The starting design was an 81-residue minibinder set against ThiS, a thiamine biosynthesis protein from Alcaligenaceae.

Target: MTTISISVNGLERTVEQGTTLAALVEQLQTEARQETDPTAVATAVNEIFVSRSARETYTLQANDAVFTFSPITGG

Starting binder: DEIERVLREYRERIREAILAVVAAGRLESASDAAIDTIYRRIVRVMRQQLDRSGFTSSAERVRAMRVMAETVFQHLLERAQ

Computed backbone of the complex, before any changes:
């Protein structure tokens, strides 16, 4: 099991190598005890917006700067 | 301040995107007051998230707000689809 280090909203986090952005979003929603609703979350990686449909195909890389925002849940 | 400038820069884009989301879910347009209410709520959440973030320097916080505002704008456009 290999892990990589990324940041989420400026805070360090480790994830398994091979984790997609979609999986990360689901993990974050579960940790926040929120309904897992990908339409409620906005994401960017390295300052570039990543659409909801693109999250499943984006594999996180070490030192990625992930930005998430949930305008409805305040998250 | 610089954060307020970023929010002013994005205000009309975000408001238009909010209108598009509301229109997509309804047959009629929402009122200006309803759009303003949603906009102010989004800005409030954006500021709260910045305060909870790991971005501490003035330059980092301004950059983060710009990324957040652009990301919110694009997200709302996507939701309107």
């Amino acid at each position: 099991m290999t892990t990589i280090s990324i940041s989420v909203n400026g805070l360090e986090r480790t994830v398994e190598q091979g984790t997609t952005l979609a999986a990360l979003v689901e993990q974050l929603q579960t940790e926040a005890r929120q309904e897992t609703d990908p339409t409620a979350v906005a994401t960017a990686v390295n300052e570039i917006f990543v659409s909801r449909s693109a999250r499943e195909t984006y594999t996180l890389q070490a030192n990625d700067a992930v930005f998430t925002f949930s305008p409805i849940t305040g998250g | 301040d610089e954060i307020e400038r970023v929010l002013r820069e994005y205000r009309e884009r975000i408001r238009e995107a909010i209108l598009a989301v509301v229109a997509a879910g309804r047959l009629e347009s929402a009122s200006d007051a309803a759009i303003d209410t949603i906009y102010r709520r989004i800005v409030r959440v954006m500021r709260q998230q910045l305060d909870r973030s790991g971005f501490t320097s003035s330059a980092e916080r301004v950059r983060a707000m710009r990324v957040m505002a652009e990301t919110v704008f694009q997200h709302l456009l996507e939701r309107a689809q």

All structures and outcomes here were computed, and none was tested by experiment.

The binder faced the target with its second and third helices and the loop between them. Helix 2 covered target Phe69 and Pro71, while the loop met target Asn9, Gly10 and Phe67. Helix 3 crossed the target's strands and reached target Arg52. Each step made one substitution in the parent sequence, the best design up to that point.

## Step 1: Glutamate 78 to lysine

Binder Glu78 lay against target Ser51 and Arg52, hydrogen-bonding to the arginine's backbone. With lysine, predicted affinity was lower. Lys78 touched only target Phe49, and the lost bond and a positive charge near the arginine probably both hurt.

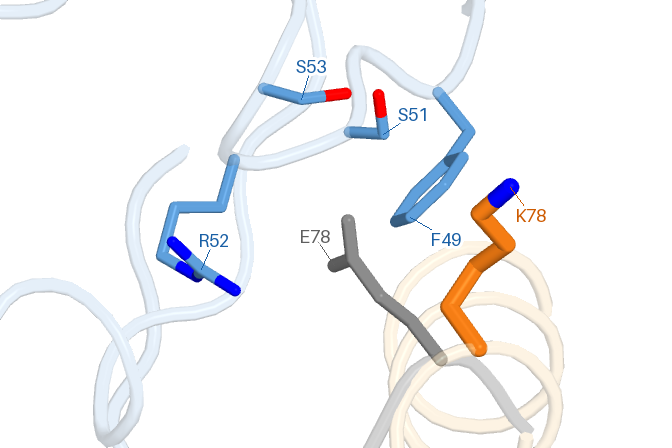
Glutamate 78 (gray) to lysine (orange), with target Phe49, Ser51 and Arg52 (blue). Dashes in these pictures mark polar contacts in a single prediction; a bond that most other predictions lack is treated as absent in the text.

## Step 2: Valine 72 to threonine

Binder Val72 rested on target Phe69. Threonine increased predicted affinity and entered the parent sequence. It contacted target Pro71 instead, while binder Val45 left target Phe69 and binder Gln49 lost its hydrogen bond to the backbone of target Thr68. These contacts do not readily explain the gain.

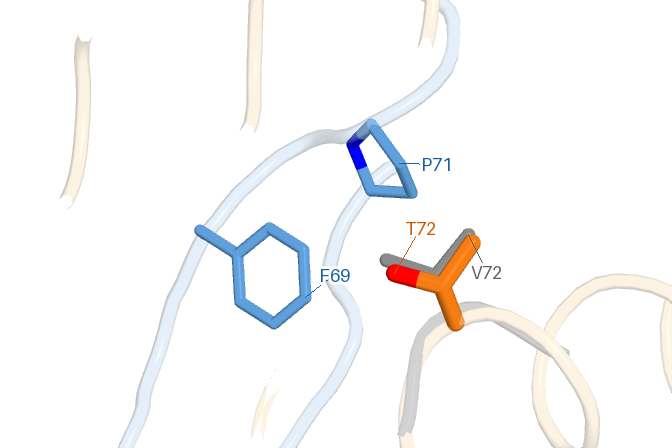
Valine 72 to threonine, with target Phe69 and Pro71.

## Step 3: Serine 53 to histidine

In the binder's loop, Ser53 only grazed target Asn9. Predicted affinity decreased sharply with histidine. His53 reached target Gly10, but binder Gly54 lost its backbone hydrogen bond to target Asn9, and binder Phe55 left both target residues. The ring apparently displaced the loop, outweighing contacts gained elsewhere.

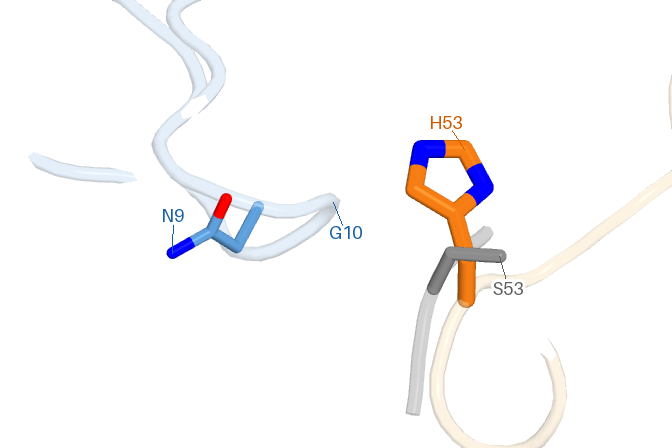
Serine 53 to histidine near target Asn9 and Gly10, with the old binder overlaid on the new pose.

## Step 4: Serine 53 to tyrosine

The same serine, at the edge of target Asn9, became tyrosine. Predicted affinity was again far lower. Tyr53 met target Asn9 and Phe67, but binder Gly54 and Phe55 suffered the same losses as before, suggesting that this loop could not stay seated with a bulky residue here.

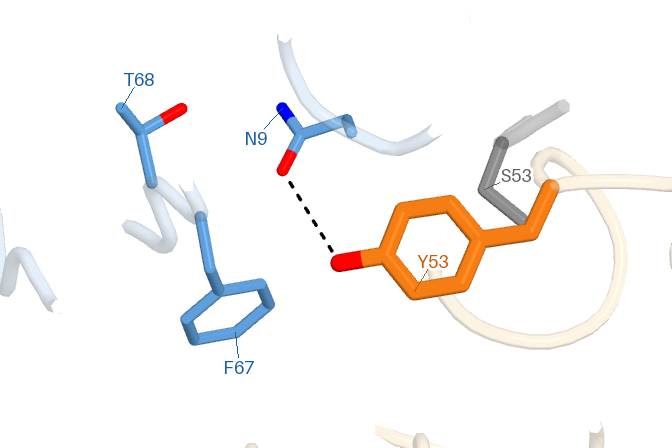
Serine 53 to tyrosine, with target Asn9, Phe67 and Thr68.

## Step 5: Arginine 41 to glutamine

Arg41, in binder helix 2, had no lasting target contact. Glutamine left predicted affinity essentially unchanged and was not kept. It made no lasting contact either, although binder Val45 regained target Phe69.

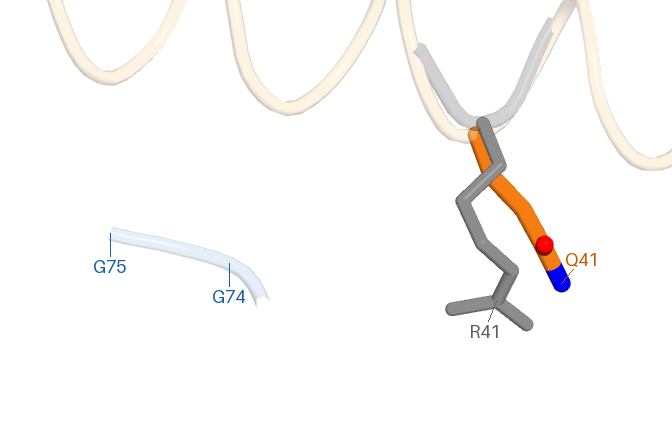
Arginine 41 to glutamine, with target Gly74 and Gly75.

## Step 6: Alanine 64 to methionine

Binder Ala64 sat against target Phe67. Methionine greatly decreased predicted affinity. Despite its length, it only brushed target Glu47 and Phe67, probably because it could not fit where the methyl group had been.

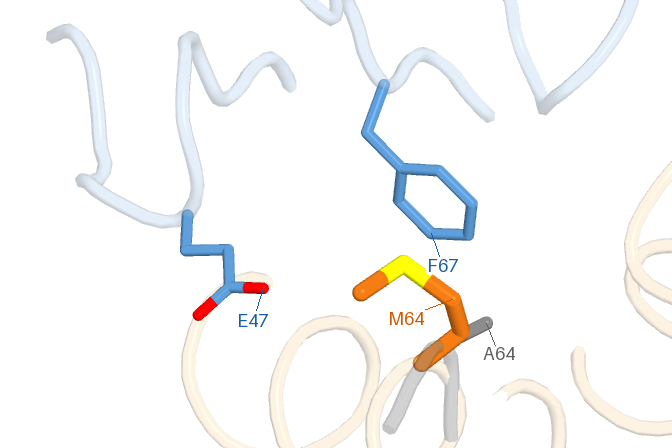
Alanine 64 to methionine, with target Glu47 and Phe67.

## Step 7: Arginine 41 to tyrosine

Binder Arg41, still without a steady partner, became tyrosine. Predicted affinity stayed about level, and arginine remained. Tyr41 skimmed target Pro71, Ile72 and Thr73, so the position seemed too peripheral to matter much.

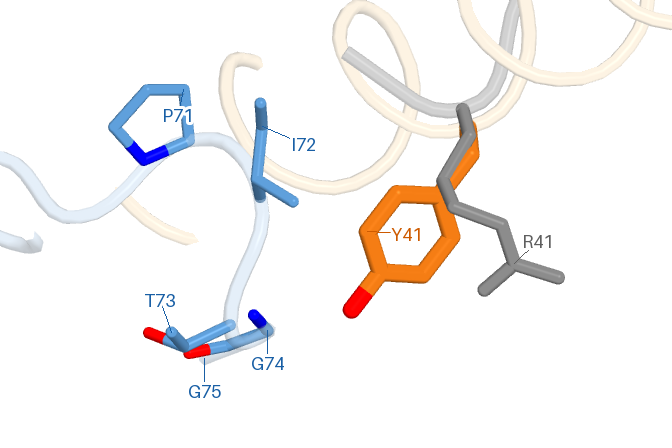
Arginine 41 to tyrosine, with target Pro71, Ile72 and Thr73.

## Step 8: Alanine 64 to serine

Serine added a hydroxyl where binder Ala64 met target Phe67. Predicted affinity decreased. Ser64 hardly reached the ring, although binder Gln49 gained hydrogen bonds to target Asn9 and Thr68. Together with step 6, this suggested a site suited to something both small and nonpolar.

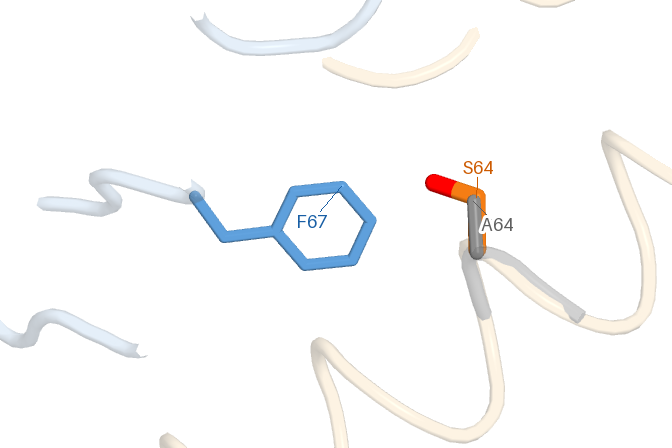
Alanine 64 to serine, with target Phe67.

## Step 9: Histidine 75 to phenylalanine

Binder His75 contacted target Ala42 and Pro71. Predicted affinity was higher with phenylalanine, which was carried forward. Phe75 kept both partners and added target Ala40, Val41 and Ile72, while binder Arg79 gained a hydrogen bond to the backbone of target Thr39. A nonpolar ring likely suited this hydrophobic patch better than the polar imidazole.

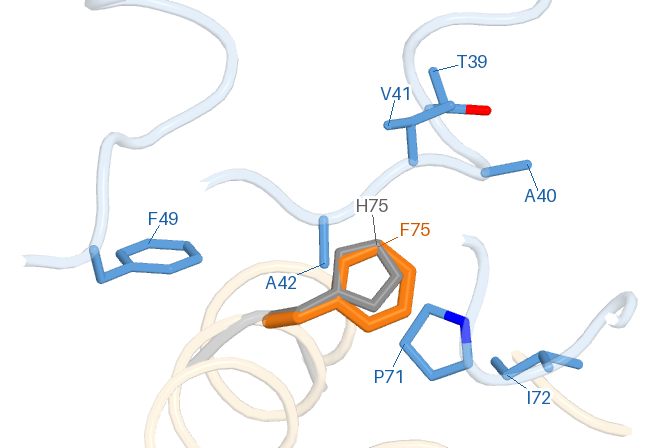
Histidine 75 to phenylalanine, with target Ala40, Val41, Ala42, Pro71 and Ile72.

## Step 10: Leucine 77 to glutamine

Binder Leu77 made no steady contact with the target. Glutamine gave a much lower predicted affinity. It also stayed off the target, but the binder adopted a different pose. Leucine may have supported the binder's own helical packing.

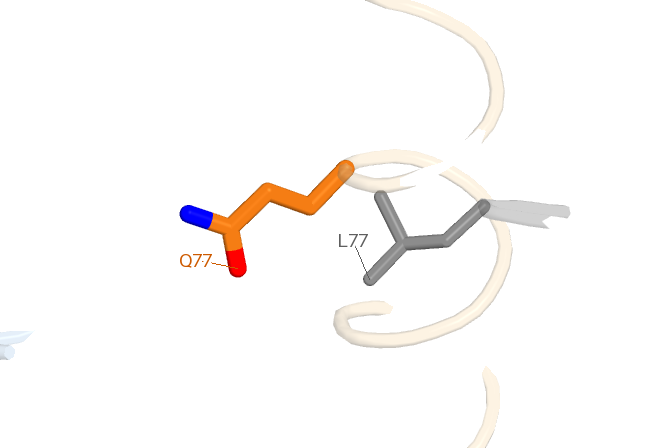
Leucine 77 to glutamine, with the old binder overlaid on the new pose.

## Step 11: Alanine 59 to serine

Ala59, early in binder helix 3, lacked a steady target partner. Predicted affinity hardly moved with serine, and the parent sequence stood. The contacts were unchanged too.

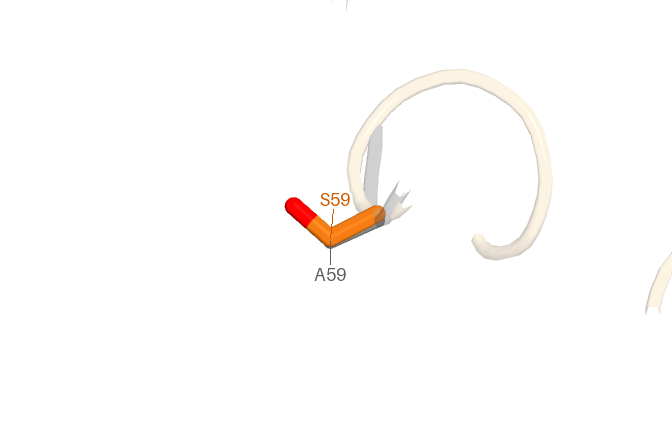
Alanine 59 to serine, with no target residue close enough to draw.

## Step 12: Phenylalanine 55 to tyrosine

Binder Phe55 nestled against target Asn9, Gly10 and Phe67. With tyrosine, predicted affinity decreased. Tyr55 kept those partners and hydrogen-bonded to the glycine's backbone. Elsewhere, some contacts formed, while binder Val45 left target Pro71. The contacts offer no clear explanation, though stripping water from the hydroxyl may have cost more than its bond returned.

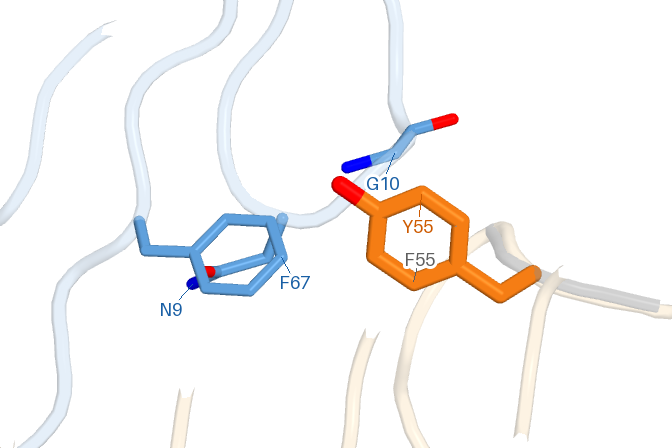
Phenylalanine 55 to tyrosine, with target Asn9, Gly10 and Phe67.

## Step 13: Methionine 46 to leucine

By now, binder Met46 touched target Phe69 only lightly. Predicted affinity increased with leucine, which joined the parent sequence. Leu46 settled against that ring, and binder Thr71 gained target Ala44. The branched, less flexible side chain probably fitted the aromatic surface better.

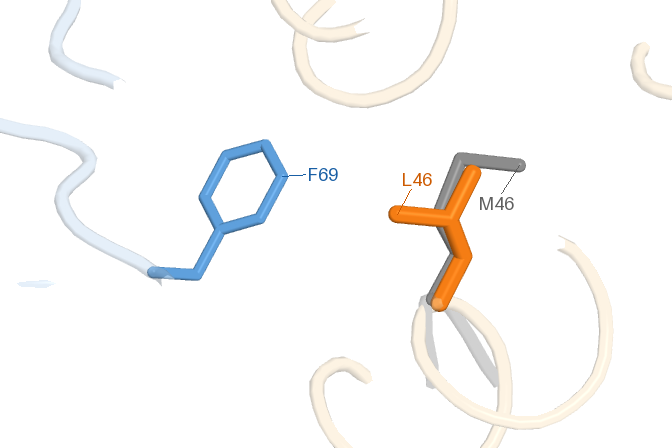
Methionine 46 to leucine, with target Phe69.

## Step 14: Threonine 71 to isoleucine

Binder Thr71 lay among target Ala42, Thr43, Ala44, Phe49 and Phe69. Isoleucine produced a lower predicted affinity. It lost target Ala42 and Thr43, perhaps being too large to sit as closely against that strand.

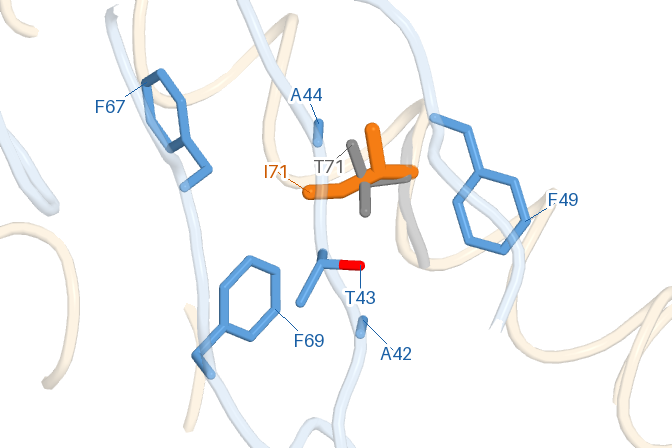
Threonine 71 to isoleucine, with target Ala42, Thr43, Ala44, Phe49 and Phe69.

## Step 15: Phenylalanine 75 to tryptophan

Binder Phe75 covered target Ala40, Val41, Ala42, Pro71 and Ile72. Predicted affinity was similar with tryptophan, so phenylalanine stayed. Trp75 added target Phe49 and hydrogen bonds to the backbones of target Thr39 and Val41. Either ring apparently covered the patch well enough.

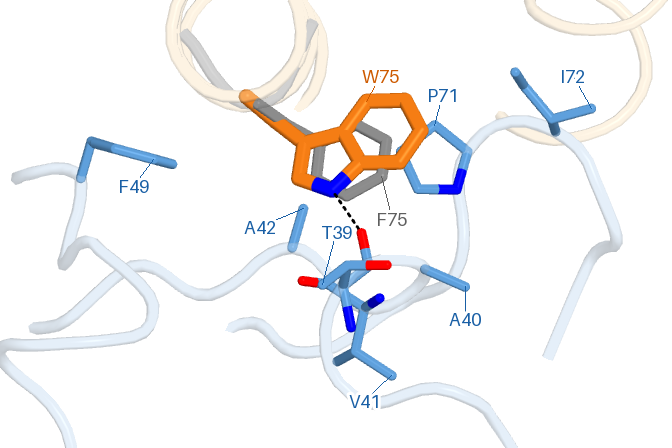
Phenylalanine 75 to tryptophan, with target Thr39, Val41, Phe49 and Pro71.

## Step 16: Phenylalanine 55 to leucine

Leucine replaced the binder ring spanning target Asn9, Gly10 and Phe67. Predicted affinity was lower. Leu55 retained only target Gly10, and binder Gly54 lost its bond to target Asn9. The ring's reach probably helped to anchor the loop.

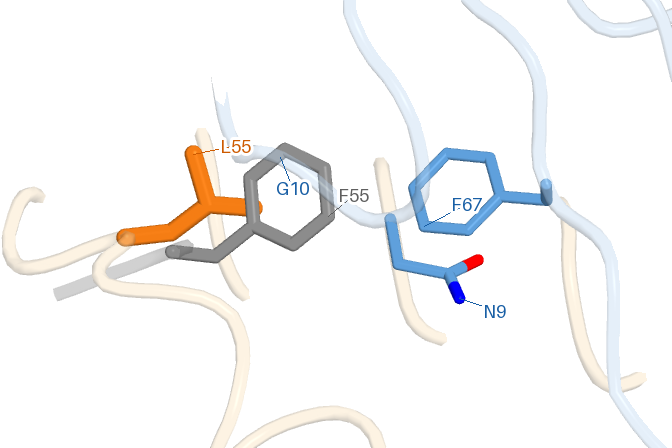
Phenylalanine 55 to leucine, with target Asn9, Gly10 and Phe67.

## The resulting design

The best design combined valine 72 to threonine, histidine 75 to phenylalanine and methionine 46 to leucine. Its predicted affinity was far higher than at the start, and its interface was modelled with confidence.

Final binder: DEIERVLREYRERIREAILAVVAAGRLESASDAAIDTIYRRIVRVLRQQLDRSGFTSSAERVRAMRVMAETTFQFLLERAQ

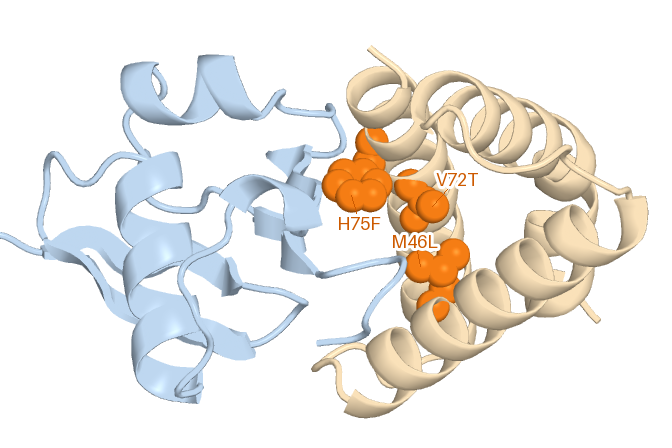
The final complex, with the target pale blue, the binder pale orange and substituted side chains as orange spheres.

The predictions favored closely fitted, largely nonpolar side chains. On the binder, that meant leucine at 46 against target Phe69, alanine at 64 against target Phe67, and phenylalanine or tryptophan at 75 around target Ala42 and Pro71. Threonine nevertheless outperformed isoleucine at binder position 71 and valine at 72. Binder Val67 and Met68 also covered target Phe67, and binder Arg63 formed a salt bridge with target Glu47, though none of these was varied.

In the binder's loop, the predictions favored a small serine at 53 and phenylalanine at 55, with Gly54 bonded to the backbone of target Asn9. They also preferred glutamate to lysine at binder position 78, beside target Arg52. They argued against bulk at binder positions 53 and 64, an added hydroxyl at 55 or 64, and polar glutamine at 77, even though that position lay outside the interface.